Single edits to a nanobody against a Xanthomonadales DUF1579 domain-containing protein

A tryptophan in a target loop, met by several nanobody side chains at once, is the landmark of this binding site. The target is a DUF1579 domain-containing protein from Xanthomonadales, and the sequence shown may be a single domain of it. All structures and binding outcomes here come from a predictive model, and none is measured experimentally.

Target sequence: MRSFSRLAPVALCAFALFVGHATAGPRQAAANGLDAAAKAKLVGRHRLTLQWIGWSDLSAAGALTVEDRGGELRVSGEQIGRGDSEGDFVRVSGKIVSAANDGFVFEGKIVTRVSHIAGGAECERDGRFTFKTKGGRKYWRLQEMDNPCDSATDYVDIYFRGI

Starting nanobody (VHH): EVQLVESGGGLVQAGESLRLSCAASGSIANADFVGWYRQPPGKQREGVAAIFSRDYIKYAESVKGRFAISKANAKNTVYLQMNSLRPEDTAVYYCKVGRSESDYWGQGTQVTVSS

Folding the sequences together gives this model.
């Protein structure tokens, strides 16, 4: 009868294993990757560049803020061109919906205007977009790079905090 | 992987010219971006001149009318012609080639302009 009580290692093995194998329900939220470590990297102020405007150095960079509002990671940012880029801009507005070690998925709007693209018209992306980093880069880059309004390649970069 | 090697730097007097070359170990014909950057003593690296997709060219304001960027795709080489050099052009000059998956940088060549 004594060995029976520590067979509650059924509770140890099966209980711990069942908790570990009951992955369908509560682990769904962990699947989006927006845990404390991800939020620590993402929440805050970042530099934002569109390469057409910010190719020279980071003093020309815009700003982008990620705020945790009730568990929703809200994103708002812009870069405004100066001098030869007067009238050019990138604007980002939306939310981060998931994260992984190398990047995140953004949902919302990315609006660009560059004087030699689409005749200088504003060009809107609205939907879900992937930002990824690679190698020794200090930024996440928009992966949907083809401009939807003209034959051009846009590099939209969100720099790590403190860069 | 593309490796980039800059050459053509040196010591010159103000008002003189230099031509920098950047030899790539692979094709640059499909690059979305080729450019020259410089790091002046004690300062951050800054853009000098760039060729974007569809051969659109930009220059830093401080070098417009004095510097000219070009490329020869058949030679996998990017050039920077630097005329009317000034002491403030003194820097290590770096070549960059940008592609969607990766950026490649050279190790730099020193340009020193004496007054």
């Amino acid at each position: 009868m004594r060995s029976f009580s520590r067979l509650a290692p059924v509770a140890l093995c099966a209980f711990a294993l069942f908790v570990g194998h009951a992955t369908a329900g509560p682990r769904q939220a962990a699947a989006n990757g927006l845990d404390a470590a991800a939020k620590a990297k993402l929440v805050g102020r970042h530099r934002l560049t569109l390469q057409w405007i910010g190719w020279s150095d980071l003093s020309a960079a815009g700003a982008l803020t990620v705020e945790d509002r009730g568990g929703e990671l809200r994103v708002s940012g812009e870069q405004i061109g100066r001098g030869d880029s007067e009238g050019d801009f990138v604007r980002v507005s939306g939310k981060i919906v998931s994260a992984a070690n190398d990047g995140f998925v953004f949902e919302g709007k990315i609006v660009t205007r560059v004087s030699h693209i689409a005749g200088g018209a504003e060009c809107e992306r609205d939907g879900r977009f992937t930002f990824k980093t690679k190698g020794g880069r200090k930024y996440w880059r928009l992966q949907e790079m083809d401009n939807p309004c003209d034959s051009a390649t846009d590099y939209v970069d969100i720099y790590f905090r403190g860069i | 992987e593309v490796q980039l090697v800059e050459s053509g730097g040196g010591l010159v007097q103000a008002g003189e010219s230099l031509r920098l070359s950047c030899a790539a170990s692979g094709s640059i014909a499909n690059a979305d971006f080729v450019g020259w950057y410089r790091q002046p003593p004690g300062k951050q690296r800054e853009g000098v001149a760039a060729i974007f997709s569809r051969d659109y060219i930009k220059y830093a304001e401080s070098v417009k009318g004095r510097f000219a960027i070009s490329k020869a795709n058949a030679k996998n080489t990017v050039y920077l012609q630097m005329n009317s050099l000034r002491p403030e052009d003194t820097a290590v000059y770096y070549c960059k080639v940008g592609r969607s998956e990766s950026d490649y940088w050279g190790q730099g060549t020193q340009v020193t302009v004496s007054s």

Numbering runs sequentially along each chain and follows no antibody scheme. In the starting complex, the landmark, target Trp55, lies against binder Phe33, Tyr37, Ala50, Phe52 and Lys58. Binder Phe52 also meets the helical target residues Gln51 and Trp52. In a more polar region, binder Asp32 hydrogen-bonds to target Tyr155, and binder Asp103 engages target Arg137 and Tyr139. Each mutant is made from, and compared with, the best design so far, called the reference.

1. D32R, in CDR1, has lower predicted affinity than the starting design, which remains the reference. Arginine still rests against target Tyr155, but it lacks the aspartate's hydrogen bond and brings a positive charge close to target Arg141. Repulsion probably contributes to the loss, and binder Phe33 also parts from target Trp55.

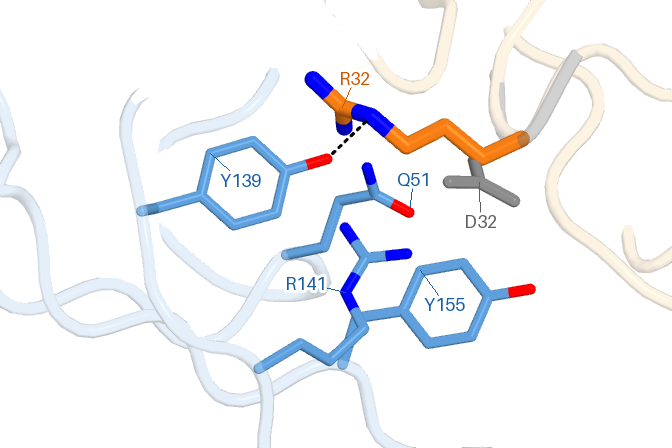
D32R near target Gln51, Tyr139, Arg141 and Tyr155, with the old binder laid onto the new pose, the old side chain gray, the new one orange and target residues blue. Throughout, dashed lines are the polar contacts of just the one model drawn; the text follows the consensus of the predictions, so the two can differ.

2. G98M, in CDR3, gives a large predicted gain and becomes the reference. Glycine has no persistent target contact, whereas methionine just reaches target Gln51, Tyr139 and Arg141. Elsewhere, binder Tyr37 gains contact with target Leu58, and binder Ser53 settles against target Thr153 and hydrogen-bonds to its backbone. The flexible, nonpolar side chain may fill empty space, although its light contacts alone hardly explain so large an effect.

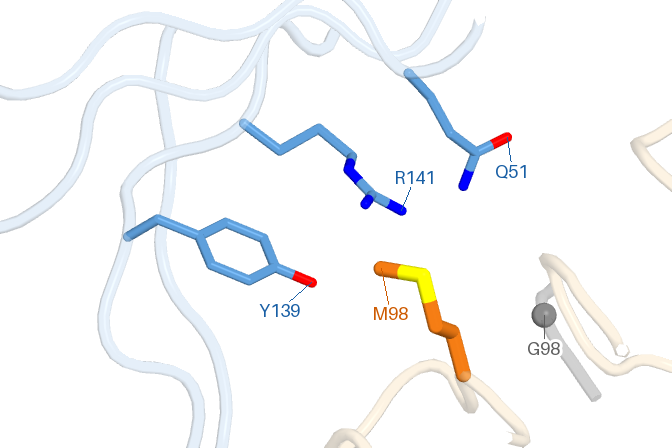
G98M with target Gln51, Tyr139 and Arg141.

3. F52D, in CDR2, is strongly disfavored by the calculation. The phenyl ring lies against target Gln51, Trp52 and Trp55, of which aspartate retains only Trp52. The pose shifts, and the backbone hydrogen bond between binder Gly47 and target Ser56 disappears. A small carboxylate, costly to strip of water, is probably a poor partner for this aromatic surface.

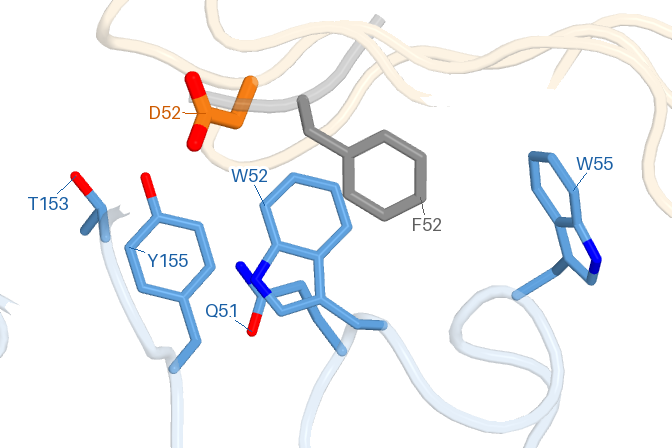
F52D with target Gln51, Trp52, Trp55, Thr153 and Tyr155.

4. F33L, in CDR1, produces a large predicted loss. Phenylalanine touches target Gln51 in the reference, while leucine finds no lasting partner. Binder Ser53 also releases target Thr153, although binder Arg54 gains contact with target Ser151. Hydrophobicity alone appears insufficient here, and the reach and flat face of the ring may both matter.

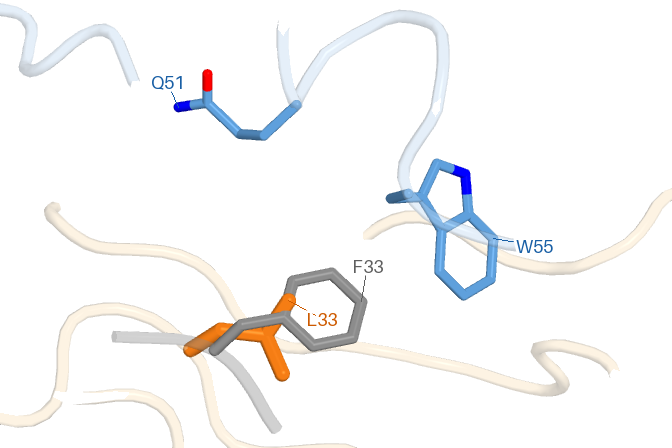
F33L beside target Gln51 and Trp55.

5. For Y56F, in CDR2, the predicted effect is negative. Without its hydroxyl, the ring stays on target His116 but leaves target Trp52. The pose changes, and binder Asp32 trades its salt bridges with target Arg137 and Arg141 for contact with Thr153. The hydroxyl has no evident hydrogen bond to the target, so its contribution may be indirect.

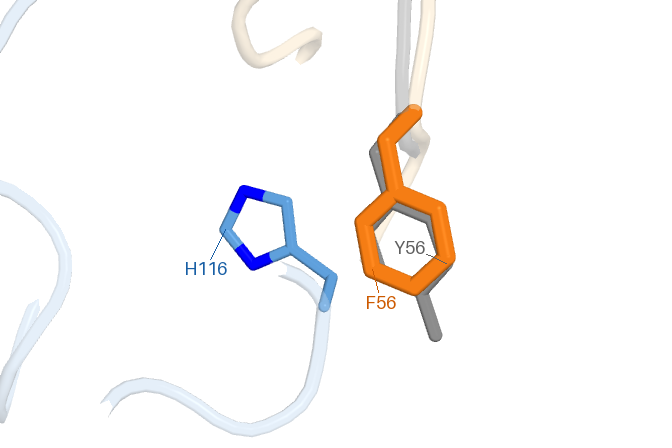
Y56F beside target His116, with the old binder superposed on the new pose.

6. D103E, in CDR3, lowers predicted affinity. Aspartate hydrogen-bonds to target Tyr139, whereas glutamate holds no regular contact, and the rest of the interface is preserved. Since the charge is the same, the extra methylene probably puts the carboxylate out of position.

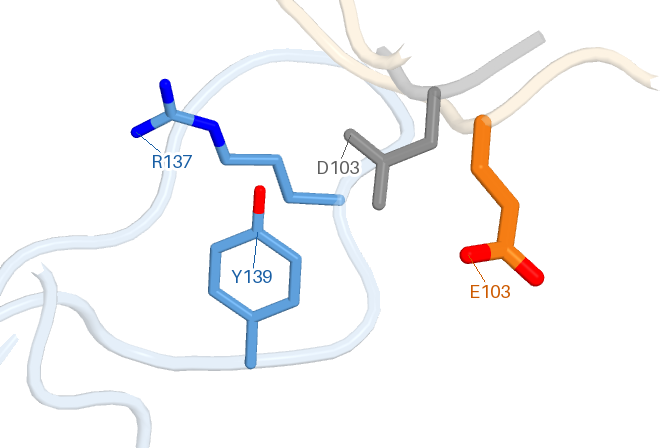
D103E with target Arg137 and Tyr139.

7. With D32N, in CDR1, predicted affinity is much lower. The reference aspartate forms salt bridges with target Arg137 and Arg141. The neutral amide gives these up and, in a shifted pose, lies against target Thr153 and Tyr155, hydrogen-bonding to the latter. Together with D32R, this suggests that a negative charge suits a position so near the target's arginines.

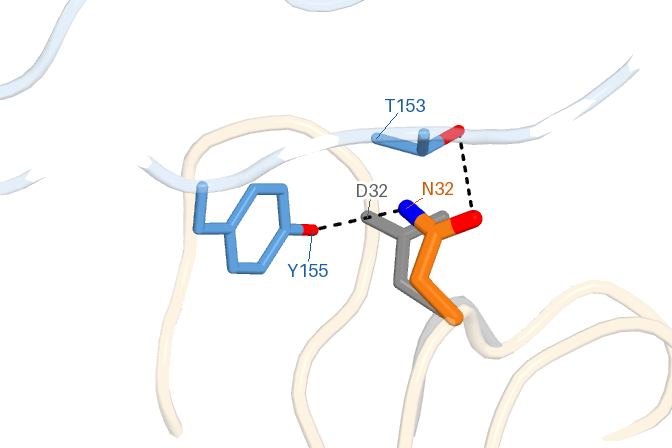
D32N with target Thr153 and Tyr155, the old binder overlaid on the new pose.

8. R54S, in CDR2, carries a large predicted loss. Arginine forms a salt bridge with target Asp146, hydrogen-bonds to Ser151 and Thr153, and rests on Ala152. Serine keeps none of these, and neighboring binder Ser53 exchanges target Thr153 for Tyr155. The short side chain presumably cannot span the distance to this target loop.

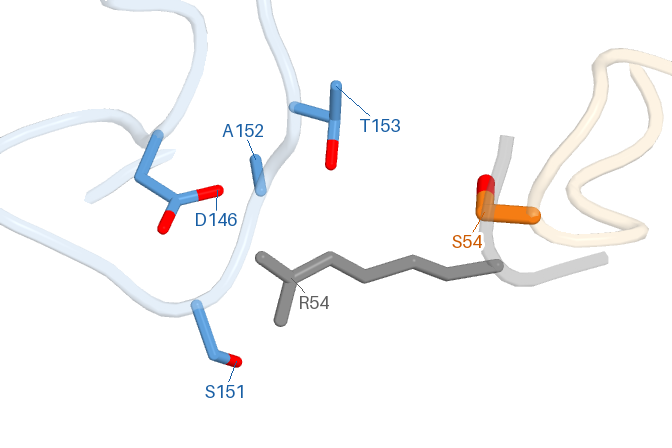
R54S with target Asp146, Ser151, Ala152 and Thr153.

9. S100T, in CDR3, leaves predicted affinity essentially unchanged, and the reference keeps serine. Either residue hydrogen-bonds to target Arg137 through its backbone. An interaction made by the main chain is plausibly indifferent to an added methyl group.

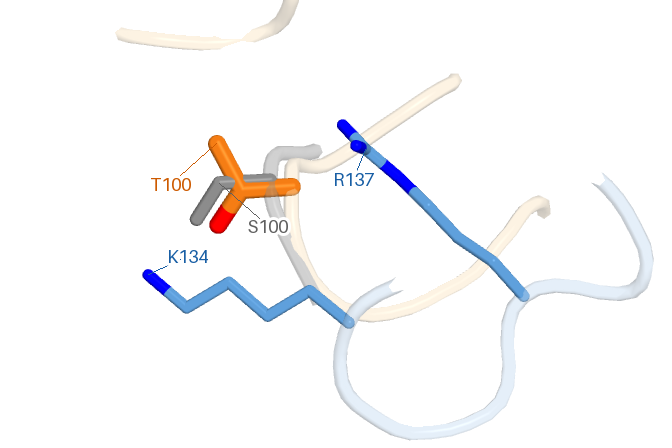
S100T near target Lys134 and Arg137.

10. R54G, in CDR2, is disfavored by the calculation. Removing the side chain abolishes its contacts with target Asp146 and with Ser151 through Thr153, the likely cause of the loss. Binder Ser53 also stops resting on target Thr153. It keeps its hydrogen bond to that residue's backbone, however, which may be why the penalty is milder than for R54S.

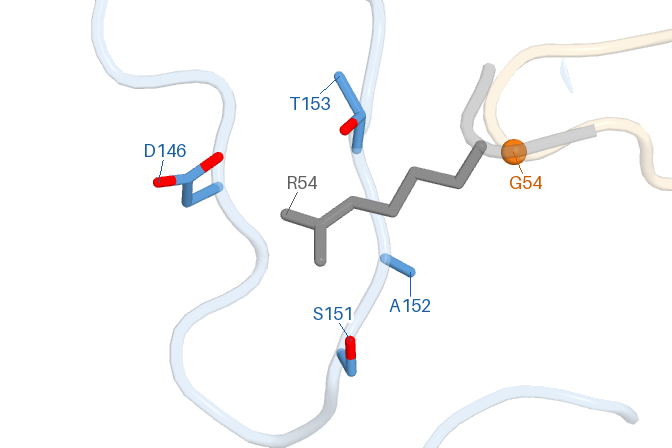
R54G with target Asp146, Ser151, Ala152 and Thr153.

11. The predicted effect of D103S, in CDR3, is strongly negative. Serine does not take over the aspartate's hydrogen bond to target Tyr139. Other contacts lapse too: binder Asp32 loses its salt bridge with target Arg137, binder Phe33 leaves target Gln51, and binder Tyr37 no longer lies against target Trp55. The aspartate may therefore help to seat the wider interface.

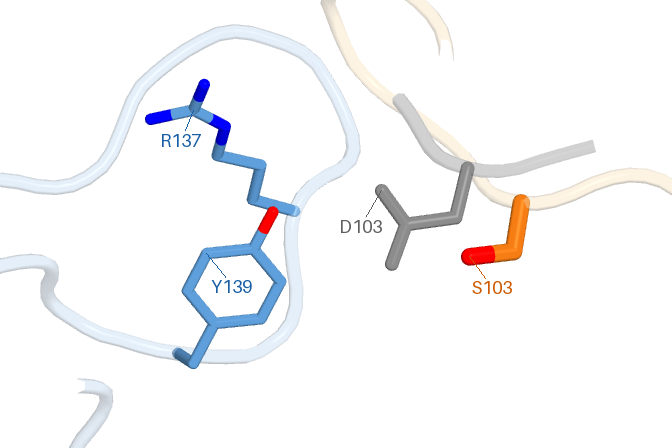
D103S with target Arg137 and Tyr139.

12. D103N, in CDR3, gives much lower predicted affinity. Although close to aspartate in size, asparagine also loses target Tyr139, and the salt bridge between binder Asp32 and target Arg137 again breaks. The edits at this position suggest that both charge and length matter, since the neutral replacements cost more than the longer acid.

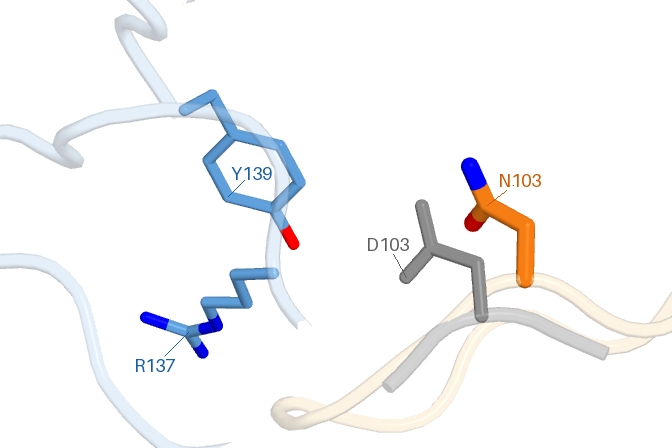
D103N with target Arg137 and Tyr139.

13. S100R, in CDR3, is favored by the calculation and joins G98M in the reference. Serine offers only a backbone hydrogen bond to target Arg137. Arginine lies along target Met145 and forms a salt bridge with Asp146, while its backbone bonds to target Arg141 and Tyr155. The pose shifts, moving binder Asp32 from the target arginines to Thr153. A long, positive side chain seems to reach partners unavailable to serine or threonine, enough to outweigh the salt bridges given up.

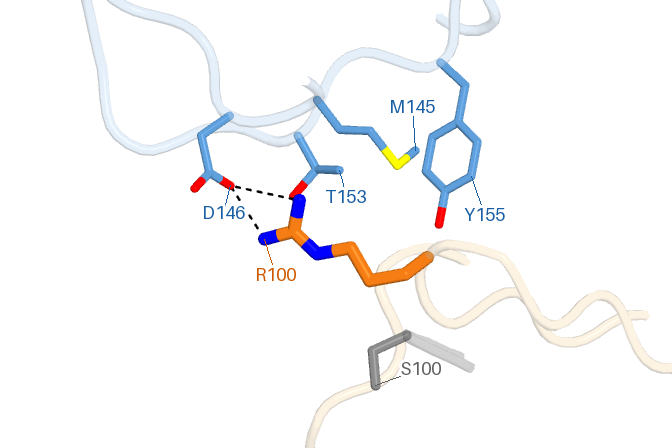
S100R with target Met145, Asp146, Thr153 and Tyr155, the old binder laid onto the new pose.

14. S53G, in CDR2, results in a predicted loss. In this reference, serine only grazes target Trp52, Ala152 and Thr153, and glycine has no sustained contact. Binder Arg54 also loses its salt bridge with target Asp150, and binder Arg100 loses contacts with target Arg141 and Met145. Glycine may loosen the loop, with effects beyond its own position.

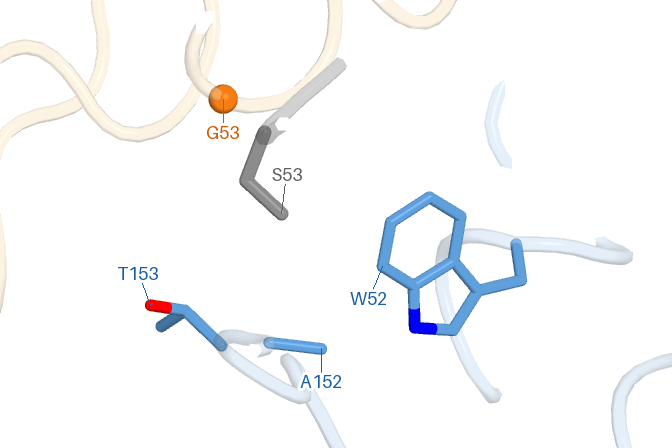
S53G near target Trp52, Ala152 and Thr153.

15. With R54N, in CDR2, predicted affinity is higher, and the mutant becomes the reference. Arginine at this stage pairs with target Asp150 and touches Ala152. Asparagine instead sits against target Trp52, and binder Ser53 closes on target Thr153. The contrast with R54S and R54G may reflect a better fit of the amide, or the changed background, in which binder Arg100 has taken over target Asp146. Serine and glycine are not retested in this background, so the explanations cannot be separated.

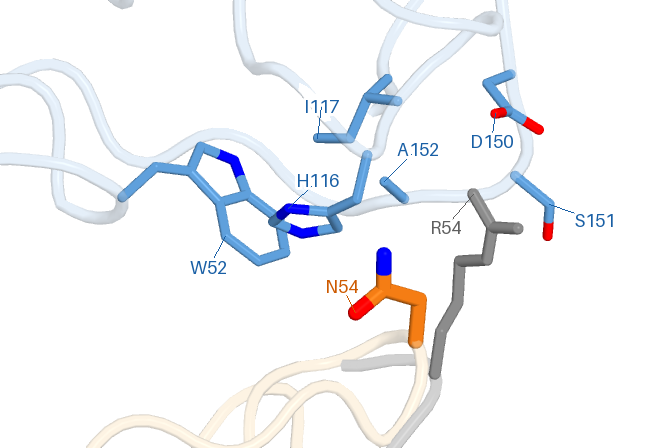
R54N with target Trp52, His116, Ile117, Asp150, Ser151 and Ala152.

16. F52I, in CDR2, has a strongly negative predicted effect. Isoleucine keeps target Trp52 and picks up His116, but loses the ring's contacts with target Gln51 and Trp55. Binder Phe33 also leaves target Gln51, and binder Tyr37 leaves target Ser56. Since both a nonpolar and a charged replacement fare poorly, the breadth of the aromatic ring is probably what counts.

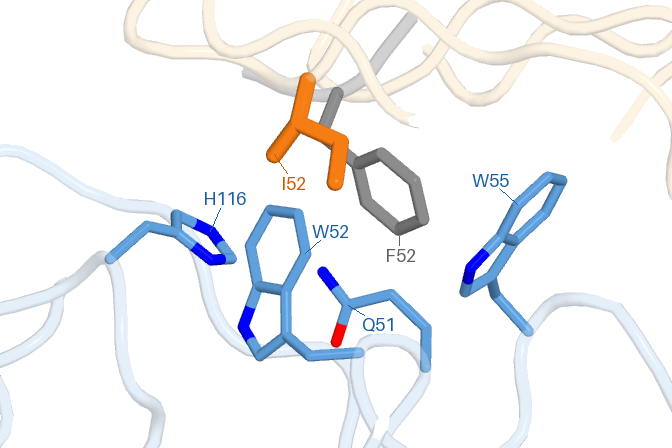
F52I with target Gln51, Trp52, Trp55 and His116.

17. A50K, in CDR2, is strongly disfavored by the calculation. Like alanine, lysine contacts target Trp55, and it adds hydrogen bonds to the backbone of target Gln51 and Gly54. However, binder Phe33 loses target Trp55, and binder Asp32 loses target Thr153. Crowding and partial burial of a charge probably cost more than the new bonds return.

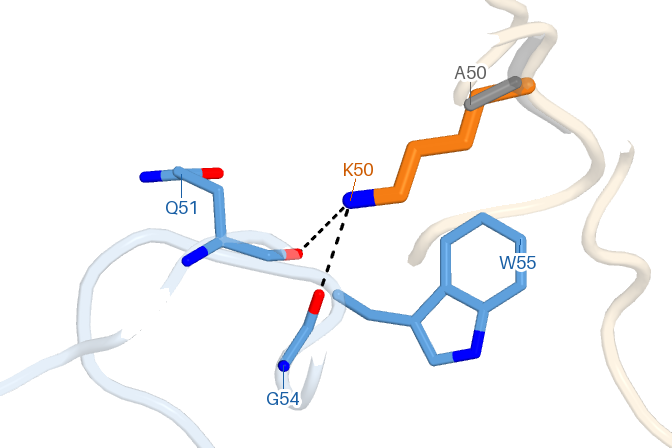
A50K with target Gln51, Gly54 and Trp55.

The best design overall combines G98M, S100R and R54N. Its predicted affinity is much higher than that of the starting nanobody, and its interface is modelled with confidence.

Final sequence: EVQLVESGGGLVQAGESLRLSCAASGSIANADFVGWYRQPPGKQREGVAAIFSNDYIKYAESVKGRFAISKANAKNTVYLQMNSLRPEDTAVYYCKVMRRESDYWGQGTQVTVSS

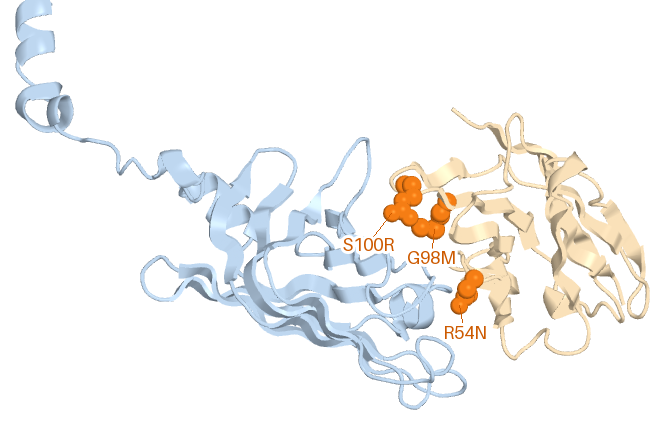
The whole final complex, with the target pale blue, the binder pale orange and the side chains that differ from the start as orange spheres.

The predictions favor a binder that covers target Gln51, Trp52 and Trp55 with aromatic rings at positions 33 and 52 and a small residue at 50. Around this core, they prefer binder Tyr56 against target His116, binder Ser53 against target Thr153, and a methionine at 98, which in the final complex rests on target Gln51 and Tyr155. Binder Tyr37, Gly47 and Lys58 also hold the target's Trp55 loop, and binder Glu101 pairs with target Arg137, but no edit tests these positions.

On the polar side, the calculation favors aspartate at binder positions 32 and 103. In the final complex, the former hydrogen-bonds to target Thr153 and Tyr155, and the latter engages target Tyr139 and Arg141. Arginine is preferred at binder position 100, facing target Met145 and Asp146, and with it in place asparagine is favored over arginine at 54. The predictions argue against replacing the core rings with aliphatic or acidic side chains, placing lysine at 50 or glycine at 53, removing either aspartate's negative charge, lengthening Asp103, or cutting back residue 54 while it is the partner of target Asp146.